# Tuning an antibody Fv against a Cro protein

The target, Cro protein from Weiservirinae (possibly a single domain): MQNFKHELRWNPERVANLLQANGIRGRYELAKRLNLTKSTVYVTFSADWSGAATHNMIAALAAEFDVPIEYLVHVAEREAAA

The starting antibody Fv: VH: QVQLQESGPGLVKPSETLSLTCTVSGFSISNYNLHWVRQAPGKGLEWLGVILLNDYIFYNTPFTSRLTISVDTSKNQFSLKLSSVTAADTAVYYCARHDPRDPEHWGQGTLVTVSS VL: EIVLTQSPDFQSVTPKEKVTITCRASQSVISSLHWYQQKPDQSPKLLIKHASTLESGIPSRFSGSGSGTDFTLTINSLEAEDAATYYCQQRFSAPVTFGQGTKLEIK

This is the structural model for those sequences.
Amino acid sequence: MQNFKHELRWNPERVANLLQANGIRGRYELAKRLNLTKSTVYVTFSADWSGAATHNMIAALAAEFDVPIEYLVHVAEREAAA
Amino acid sequence: QVQLQESGPGLVKPSETLSLTCTVSGFSISNYNLHWVRQAPGKGLEWLGVILLNDYIFYNTPFTSRLTISVDTSKNQFSLKLSSVTAADTAVYYCARHDPRDPEHWGQGTLVTVSS
Amino acid sequence: EIVLTQSPDFQSVTPKEKVTITCRASQSVISSLHWYQQKPDQSPKLLIKHASTLESGIPSRFSGSGSGTDFTLTINSLEAEDAATYYCQQRFSAPVTFGQGTKLEIK
């Protein structure tokens, strides 16, 4: 079993900026906009738009909101259990 | 009505700085992605850079040392400065507004010639 | 950097014919692939956004398809005013890139 040391994380201020510019006020509204379940969105985003980014969600945001993926995420070391 | 218009000198001497302004109307710069694109005579489109939501700027790699994109929200303008120009920088320069929500708008373009 | 390769570079076509232009990306852009039309001495004009969505005001004879790395622009019954150069563009990953262009000429 492999344990990856690094992960992609959201840039929460940039995600918030993007979503506010698009009239999306919270995770529930994002789920509706993308036609996804609440659990899909809530697993990757905290309420402040922080979290570990999943590859499908990165692609979904980049395609829906027309920004380069490099705006949305950065590489980080995995957090210890918080 | 959404409009973008490029302005600046049509002739720039080699080694000097090319400076262009895109004046926009009908929208807030802070809500849109604004691009600079150029096209050398008879050639294809070349992307120069973007300012995303008045927040972050990406530059095309060959230009990172010579290109500055900036915004003046009080004047509804965003600008391009390209330093140390050569004849290879001769092109029509376009500014453009890209957004998935609204129709895309481009300026009409302005030709800049780099010549002695 | 994602390279977009269009095919063909040039095509001379008869009105009413179906025209197909392809764009191949060097790595996946999912559906963040856009098609532009540019006529001489004019700004580029967006035709198709996000691989297959027709921009407002664009005739329905234009369509787009594909995802990932292989994309197609189709003109189902060519009109004389469709003579132009066509570009694909990706905005999925910085830097934003364009294909080299495909020039369509009317016979």

The site centers on the target's D66–P68 loop, flanked by helical residues including A59, F65, I69, E70 and Y71, with R14 and A21 nearby. Numbering is sequential along each chain, rather than following an antibody scheme.

Every structure and binding outcome here is computed, and nothing is measured. Each mutant is built from, and compared with, the baseline: the best design so far.

## 1. Heavy-chain R101K + light-chain S93D

Problem: Is this pair a predicted gain in affinity?

Solution: No, predicted affinity falls. Heavy-chain R101 hydrogen-bonds to target N22 and the A21 backbone, and light-chain S93 to target E70. The mutant has no reliable placement. Lysine may fail to reproduce arginine's bonds, and aspartate may repel target E70.

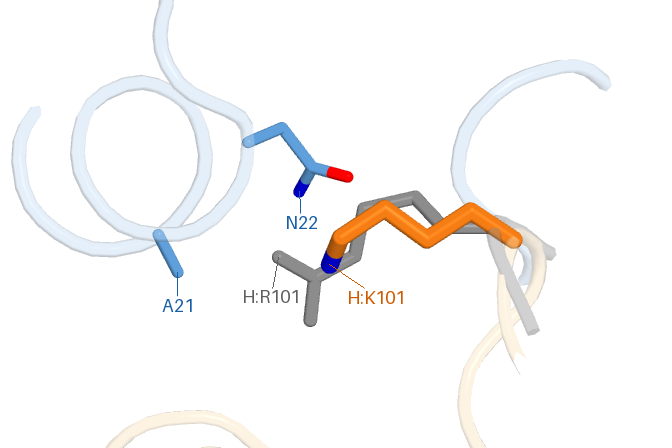
Heavy-chain R101K, with the old side chain gray, the new one orange, and target A21 and N22 blue. In every panel, a dashed line is a polar contact in that particular model; some don't hold up in repeat predictions, and the text doesn't count them.

## 2. Light-chain F92I + A94M

Problem: Briefly, what do these replacements do to modelled binding?

Solution: They are predicted to impair it. Light-chain F92 rests against target A62 and I69, and light-chain A94 against target P68. How the mutant sits is uncertain, but isoleucine may cover that nonpolar patch less well than a ring does, and methionine may crowd the loop.

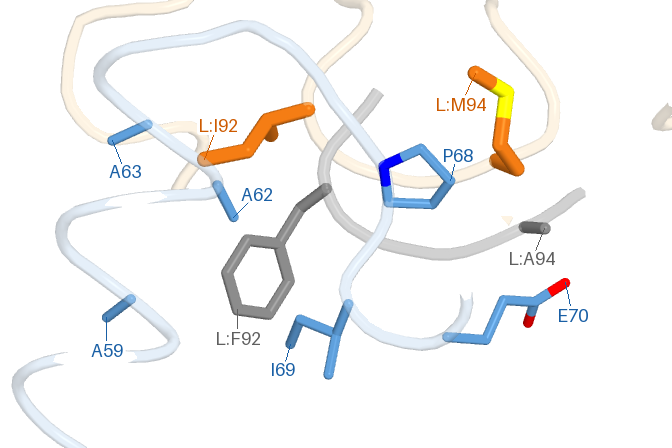
Light-chain F92I + A94M with target A59, A62, A63 and P68–E70.

## 3. Heavy-chain N31M + N33R + light-chain F92L

Problem: Before I order this mutant, is it expected to hurt binding?

Solution: Yes, predicted binding suffers badly, and no dependable complex emerges. Heavy-chain N31 only grazes target A21, but heavy-chain N33 hydrogen-bonds to the target D66 backbone, a short connection that arginine could overshoot. The light-chain F92 ring also goes, so blame cannot be assigned.

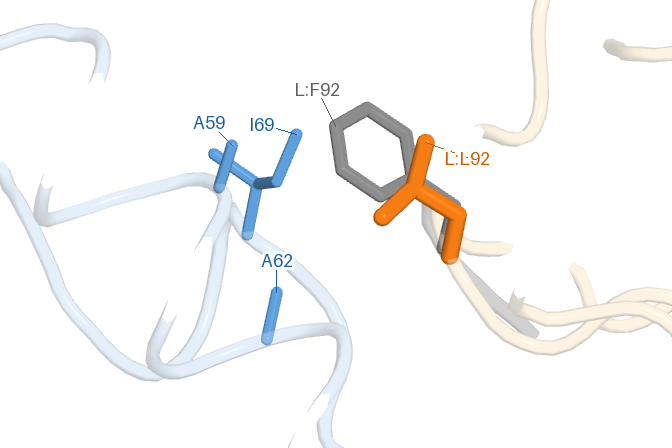
Light-chain F92L with target A59, A62 and I69.

## 4. Heavy-chain Y56H + I57T

Problem: Is predicted binding preserved, improved or reduced?

Solution: It is predicted to improve, and this mutant becomes the baseline. Heavy-chain H56 keeps tyrosine's packing against target R14 and Y71 and adds a hydrogen bond to R14, plausibly through an accepting ring nitrogen. Heavy-chain position 57 has no steady contact before or after. Some contacts elsewhere disappear, including heavy-chain R101's bond to target A21. The new bond may explain the gain, though neither replacement is tested alone.

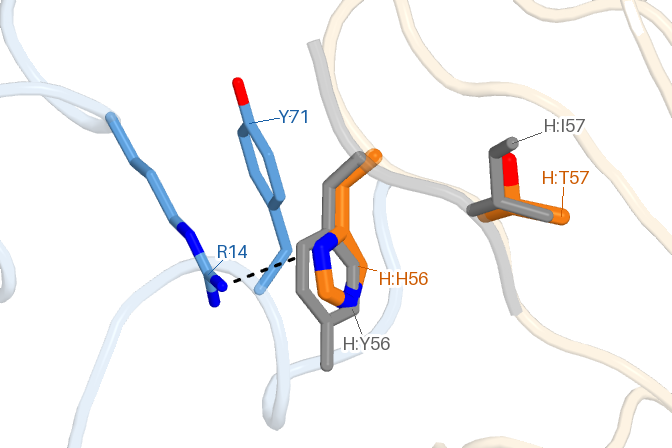
Heavy-chain Y56H + I57T with target R14 and Y71.

## 5. Heavy-chain H98Y + light-chain R91Y

Problem: Is this mutant a stronger predicted binder than the baseline?

Solution: No, it is computed to be far weaker. Light-chain R91 forms a salt bridge with target D66, which heavy-chain H98 just brushes. The mutant's geometry is unresolved, but neutral tyrosines could leave that aspartate without a countercharge.

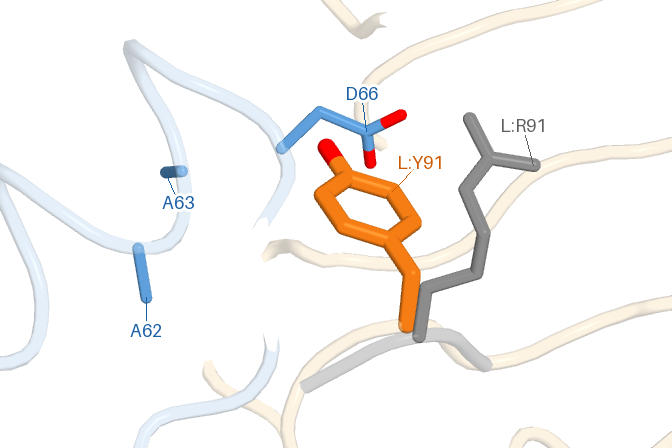
Light-chain R91Y, overlaid on the earlier design's pose, with target A62, A63 and D66.

## 6. Heavy-chain I29L + D55T

Problem: Does this pair bring a gain in computed affinity?

Solution: No, computed affinity drops. Heavy-chain D55 both hydrogen-bonds to and lies against target Y71, whereas threonine keeps only the bond. Its branched shape may fit less closely. Heavy-chain position 29 has no steady target contact either way, so any effect there is probably indirect.

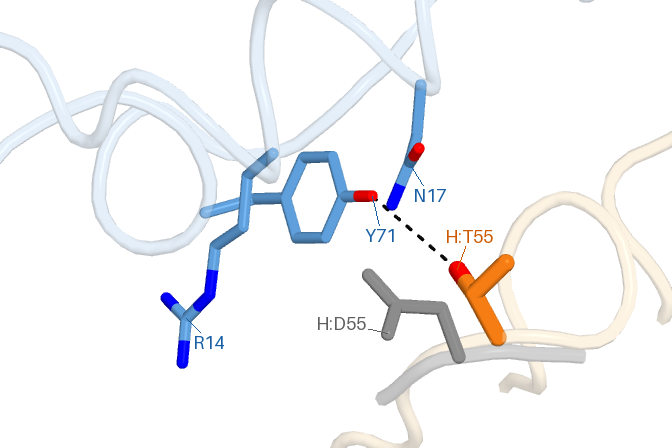
Heavy-chain D55T with target R14, N17 and Y71.

## 7. Heavy-chain H56F + light-chain R91K + A94L

Problem: In short, how does modelled binding respond?

Solution: It is predicted to be severely impaired. Heavy-chain F56 still touches target R14 and Y71, but its ring cannot keep the hydrogen bond. Light-chain K91 loses the salt bridge to target D66, suggesting that arginine's reach and shape matter beyond its charge. Light-chain L94 adds packing against target E70, while heavy-chain F58 loses its hold on target P68, E70 and Y71, perhaps displaced by the leucine.

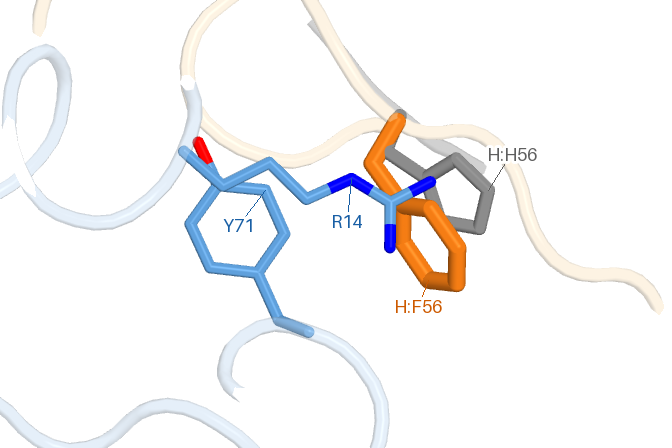
Heavy-chain H56F with target R14 and Y71.

## 8. Light-chain R91W + F92I

Problem: Before this pair goes on the order sheet, is it predicted to hurt binding?

Solution: Yes, modelled binding suffers greatly. Light-chain W91 lies along target D66, V67 and P68 but forms no salt bridge. Light-chain I92 keeps the backbone hydrogen bond to target I69 while losing the ring's packing against target A59, A62 and I69. Tryptophan's broad surface apparently cannot repay these losses.

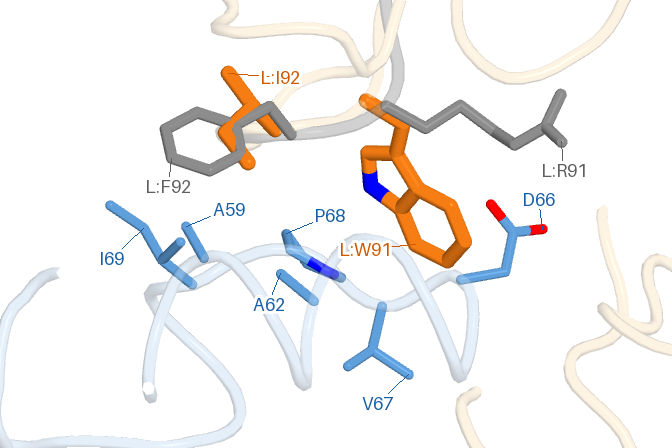
Light-chain R91W + F92I with target A59, A62 and D66–I69.

## 9. Heavy-chain H56Y + P100F + light-chain A94F

Problem: Do these replacements preserve, improve or reduce predicted binding?

Solution: Predicted binding is sharply reduced, with no trustworthy arrangement. Heavy-chain H56Y restores a residue that lacked the bond to target R14. That tyrosine docks in the starting design, so the phenylalanines are likelier culprits. They may crowd target E64–D66 at heavy-chain position 100 and target P68 at light-chain position 94.

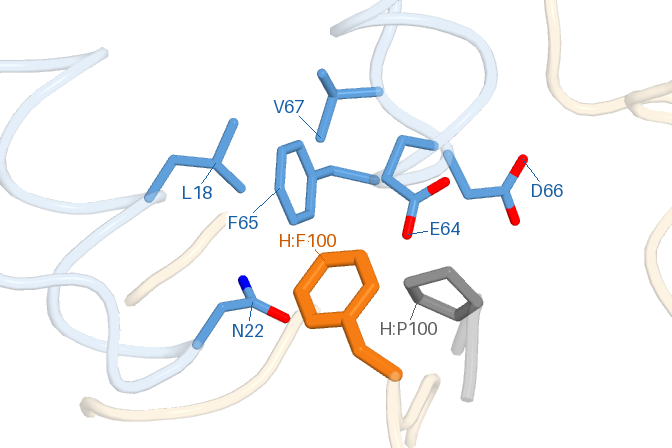
Heavy-chain P100F with target L18, N22 and E64–V67.

## 10. Heavy-chain F58P + light-chain R91H

Problem: Is this mutant expected to bind more strongly than the baseline?

Solution: No, much weaker binding is expected, and the model cannot place it with confidence. Proline removes the heavy-chain ring that covers target P68, E70 and Y71, and may distort the backbone. Histidine, short and mostly neutral, is unlikely to sustain light-chain R91's salt bridge to target D66.

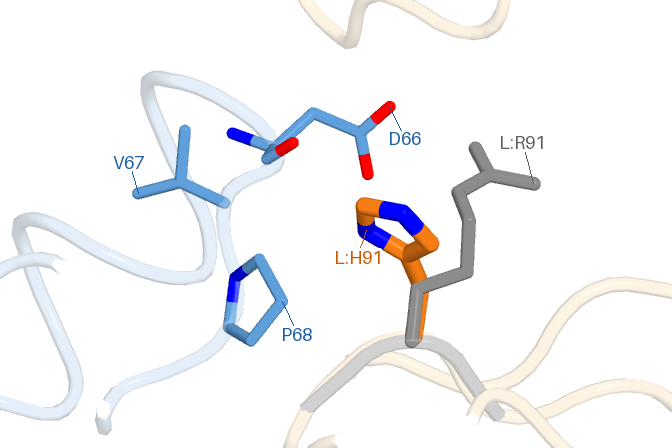
Light-chain R91H, overlaid on the earlier design's pose, with target D66, V67 and P68.

## 11. Heavy-chain P100G + light-chain F92Y

Problem: Are these replacements predicted to raise affinity?

Solution: No, predicted affinity is about unchanged, and the baseline stays. Light-chain Y92 retains the packing against target A59, A62 and I69 and the backbone bond, suggesting that either aromatic ring fits. Heavy-chain G100 only skims target F65 and D66, where proline sat closely. Added contacts, including heavy-chain L53 against target N17 and Y71, may compensate.

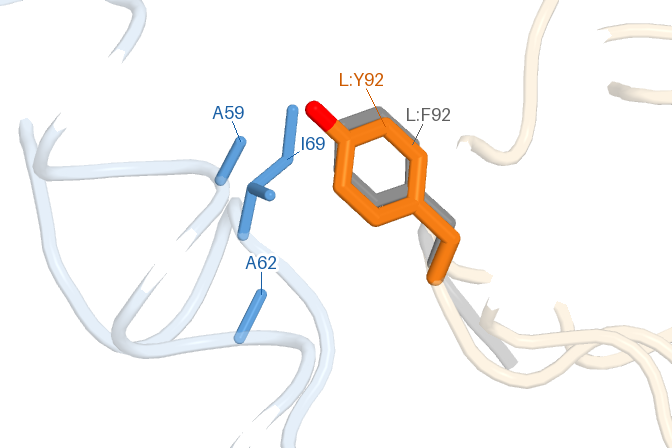
Light-chain F92Y with target A59, A62 and I69.

## 12. Heavy-chain D55Q + light-chain S93T + A94N

Problem: Briefly, what happens to computed binding?

Solution: It is predicted to be greatly impaired. In the baseline, heavy-chain D55 hydrogen-bonds to target Y71, while light-chain S93 and the light-chain A94 backbone bond to target E70. Each replacement is larger and could upset that spacing, although the mutant yields no credible structure to check.

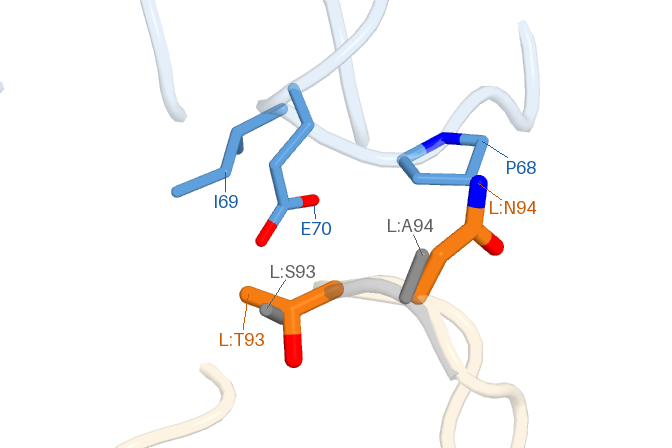
Light-chain S93T + A94N, overlaid on the earlier design's pose, with target P68, I69 and E70.

## 13. Heavy-chain N31K + light-chain I30S

Problem: Before I order this pair, should I expect it to hurt binding?

Solution: No, it is predicted to help, and both replacements join the baseline. Heavy-chain position 31 has no steady target contact as either residue, and light-chain position 30 only grazes target A59 before and after. The contacts do not explain this gain.

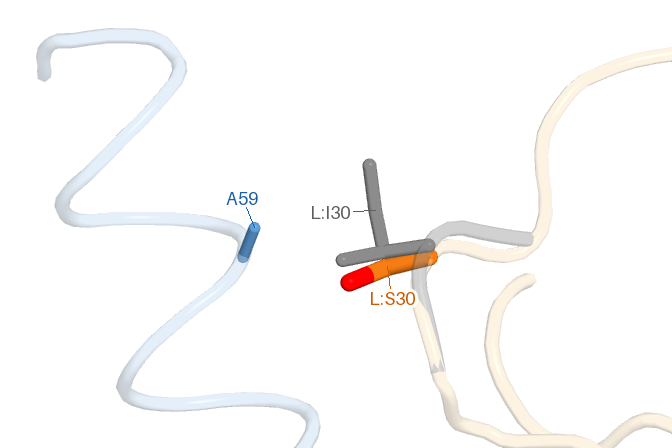
Light-chain I30S with target A59.

## 14. Heavy-chain L52F + R101S

Problem: Is modelled binding preserved, improved or reduced?

Solution: Modelled binding is greatly reduced, and the docking becomes uncertain. Heavy-chain L52 nestles against target P68 and Y71, where phenylalanine may be too bulky. Heavy-chain R101 now lies against target R33, so serine would relieve a like-charge pairing but also sacrifice packing. Either replacement could be responsible.

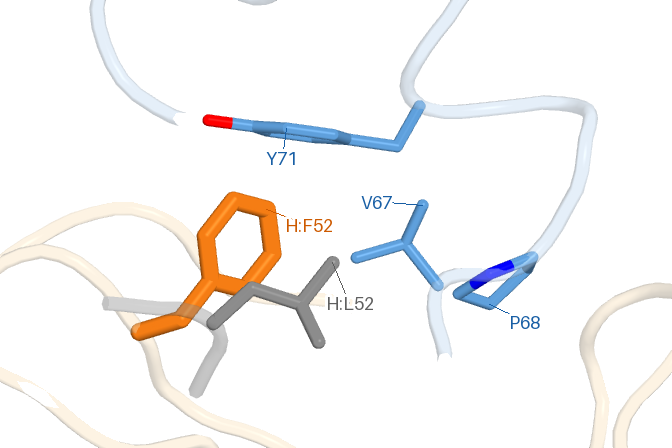
Heavy-chain L52F, overlaid on the earlier design's pose, with target V67, P68 and Y71.

## 15. Heavy-chain H98F + P100A + light-chain F92L

Problem: Is this a stronger modelled binder than the baseline?

Solution: No, it is predicted to be far weaker, and the antibody shifts on the target. Light-chain position 92 leaves target A59, A62 and I69 for D48. Heavy-chain position 100 leaves target F65 and D66 to graze E13, and heavy-chain position 98 loses its slight touch on target D66. Heavy-chain H56 also releases target R14. Losing the light-chain aromatic anchor may permit the shift.

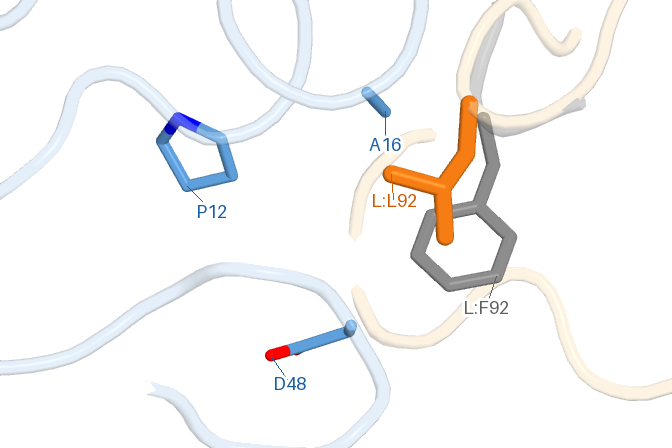
Light-chain F92L, with the old binder overlaid on the new pose, beside target P12, A16 and D48.

## 16. Heavy-chain H98F + D99N + P100A

Problem: Is this combination a predicted gain in affinity?

Solution: Yes, predicted affinity improves, and all three replacements are kept. Heavy-chain positions 98 and 99 still only brush target D66. Packing at heavy-chain position 100 moves from target F65 and D66 to E64, and heavy-chain R101 gains a salt bridge to that glutamate, though heavy-chain D55 loses packing against target Y71. Removing a rigid proline and a negative charge may help the loop approach this acidic surface. Mutant 15 shares heavy-chain H98F + P100A, so the contrast points to harm from light-chain F92L, help from heavy-chain D99N, or both.

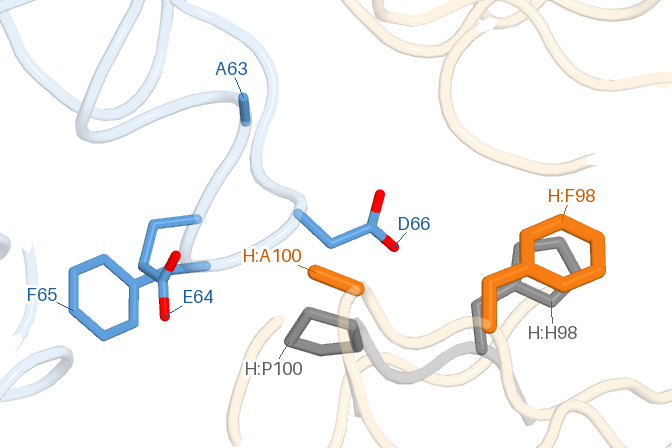
Heavy-chain H98F + P100A with target A63, E64, F65 and D66.

## The final design and what the target wants

Mutant 16 is the best design overall, predicted to bind far better than the start, with a confidently modelled interface. It carries heavy-chain N31K + Y56H + I57T + H98F + D99N + P100A and light-chain I30S.

Its sequence: VH: QVQLQESGPGLVKPSETLSLTCTVSGFSISKYNLHWVRQAPGKGLEWLGVILLNDHTFYNTPFTSRLTISVDTSKNQFSLKLSSVTAADTAVYYCARFNARDPEHWGQGTLVTVSS VL: EIVLTQSPDFQSVTPKEKVTITCRASQSVSSSLHWYQQKPDQSPKLLIKHASTLESGIPSRFSGSGSGTDFTLTINSLEAEDAATYYCQQRFSAPVTFGQGTKLEIK

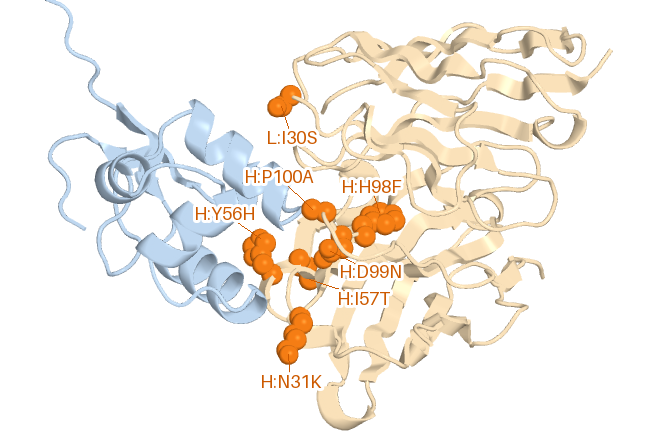
The whole final complex, with the target pale blue, the binder pale orange, and side chains that differ from the start as orange spheres.

The predictions favor a binder that pairs with the target's acidic residues and covers the nonpolar surface around them. Target D66 takes a salt bridge from light-chain R91 and a bond to its backbone from heavy-chain N33. Target E64 pairs with heavy-chain R101, and target E70 with the small light-chain residues S93 and A94. Phenylalanine or tyrosine at light-chain position 92 covers target A59 and I69.

Hydrophobic heavy-chain L52 and F58 cover target P68 and Y71, while heavy-chain L53 meets target L18 and A21. Polar residues suit the neighboring edge: heavy-chain D55 bonds to target N17 and Y71, and heavy-chain H56 rests against target R14 and Y71, though its hydrogen bond is absent from the final model.

The predictions disfavor replacing light-chain R91, even with lysine, putting an aliphatic residue at light-chain position 92, or enlarging light-chain A94. Each warning rests on combined replacements, but each pattern recurs across several mutants.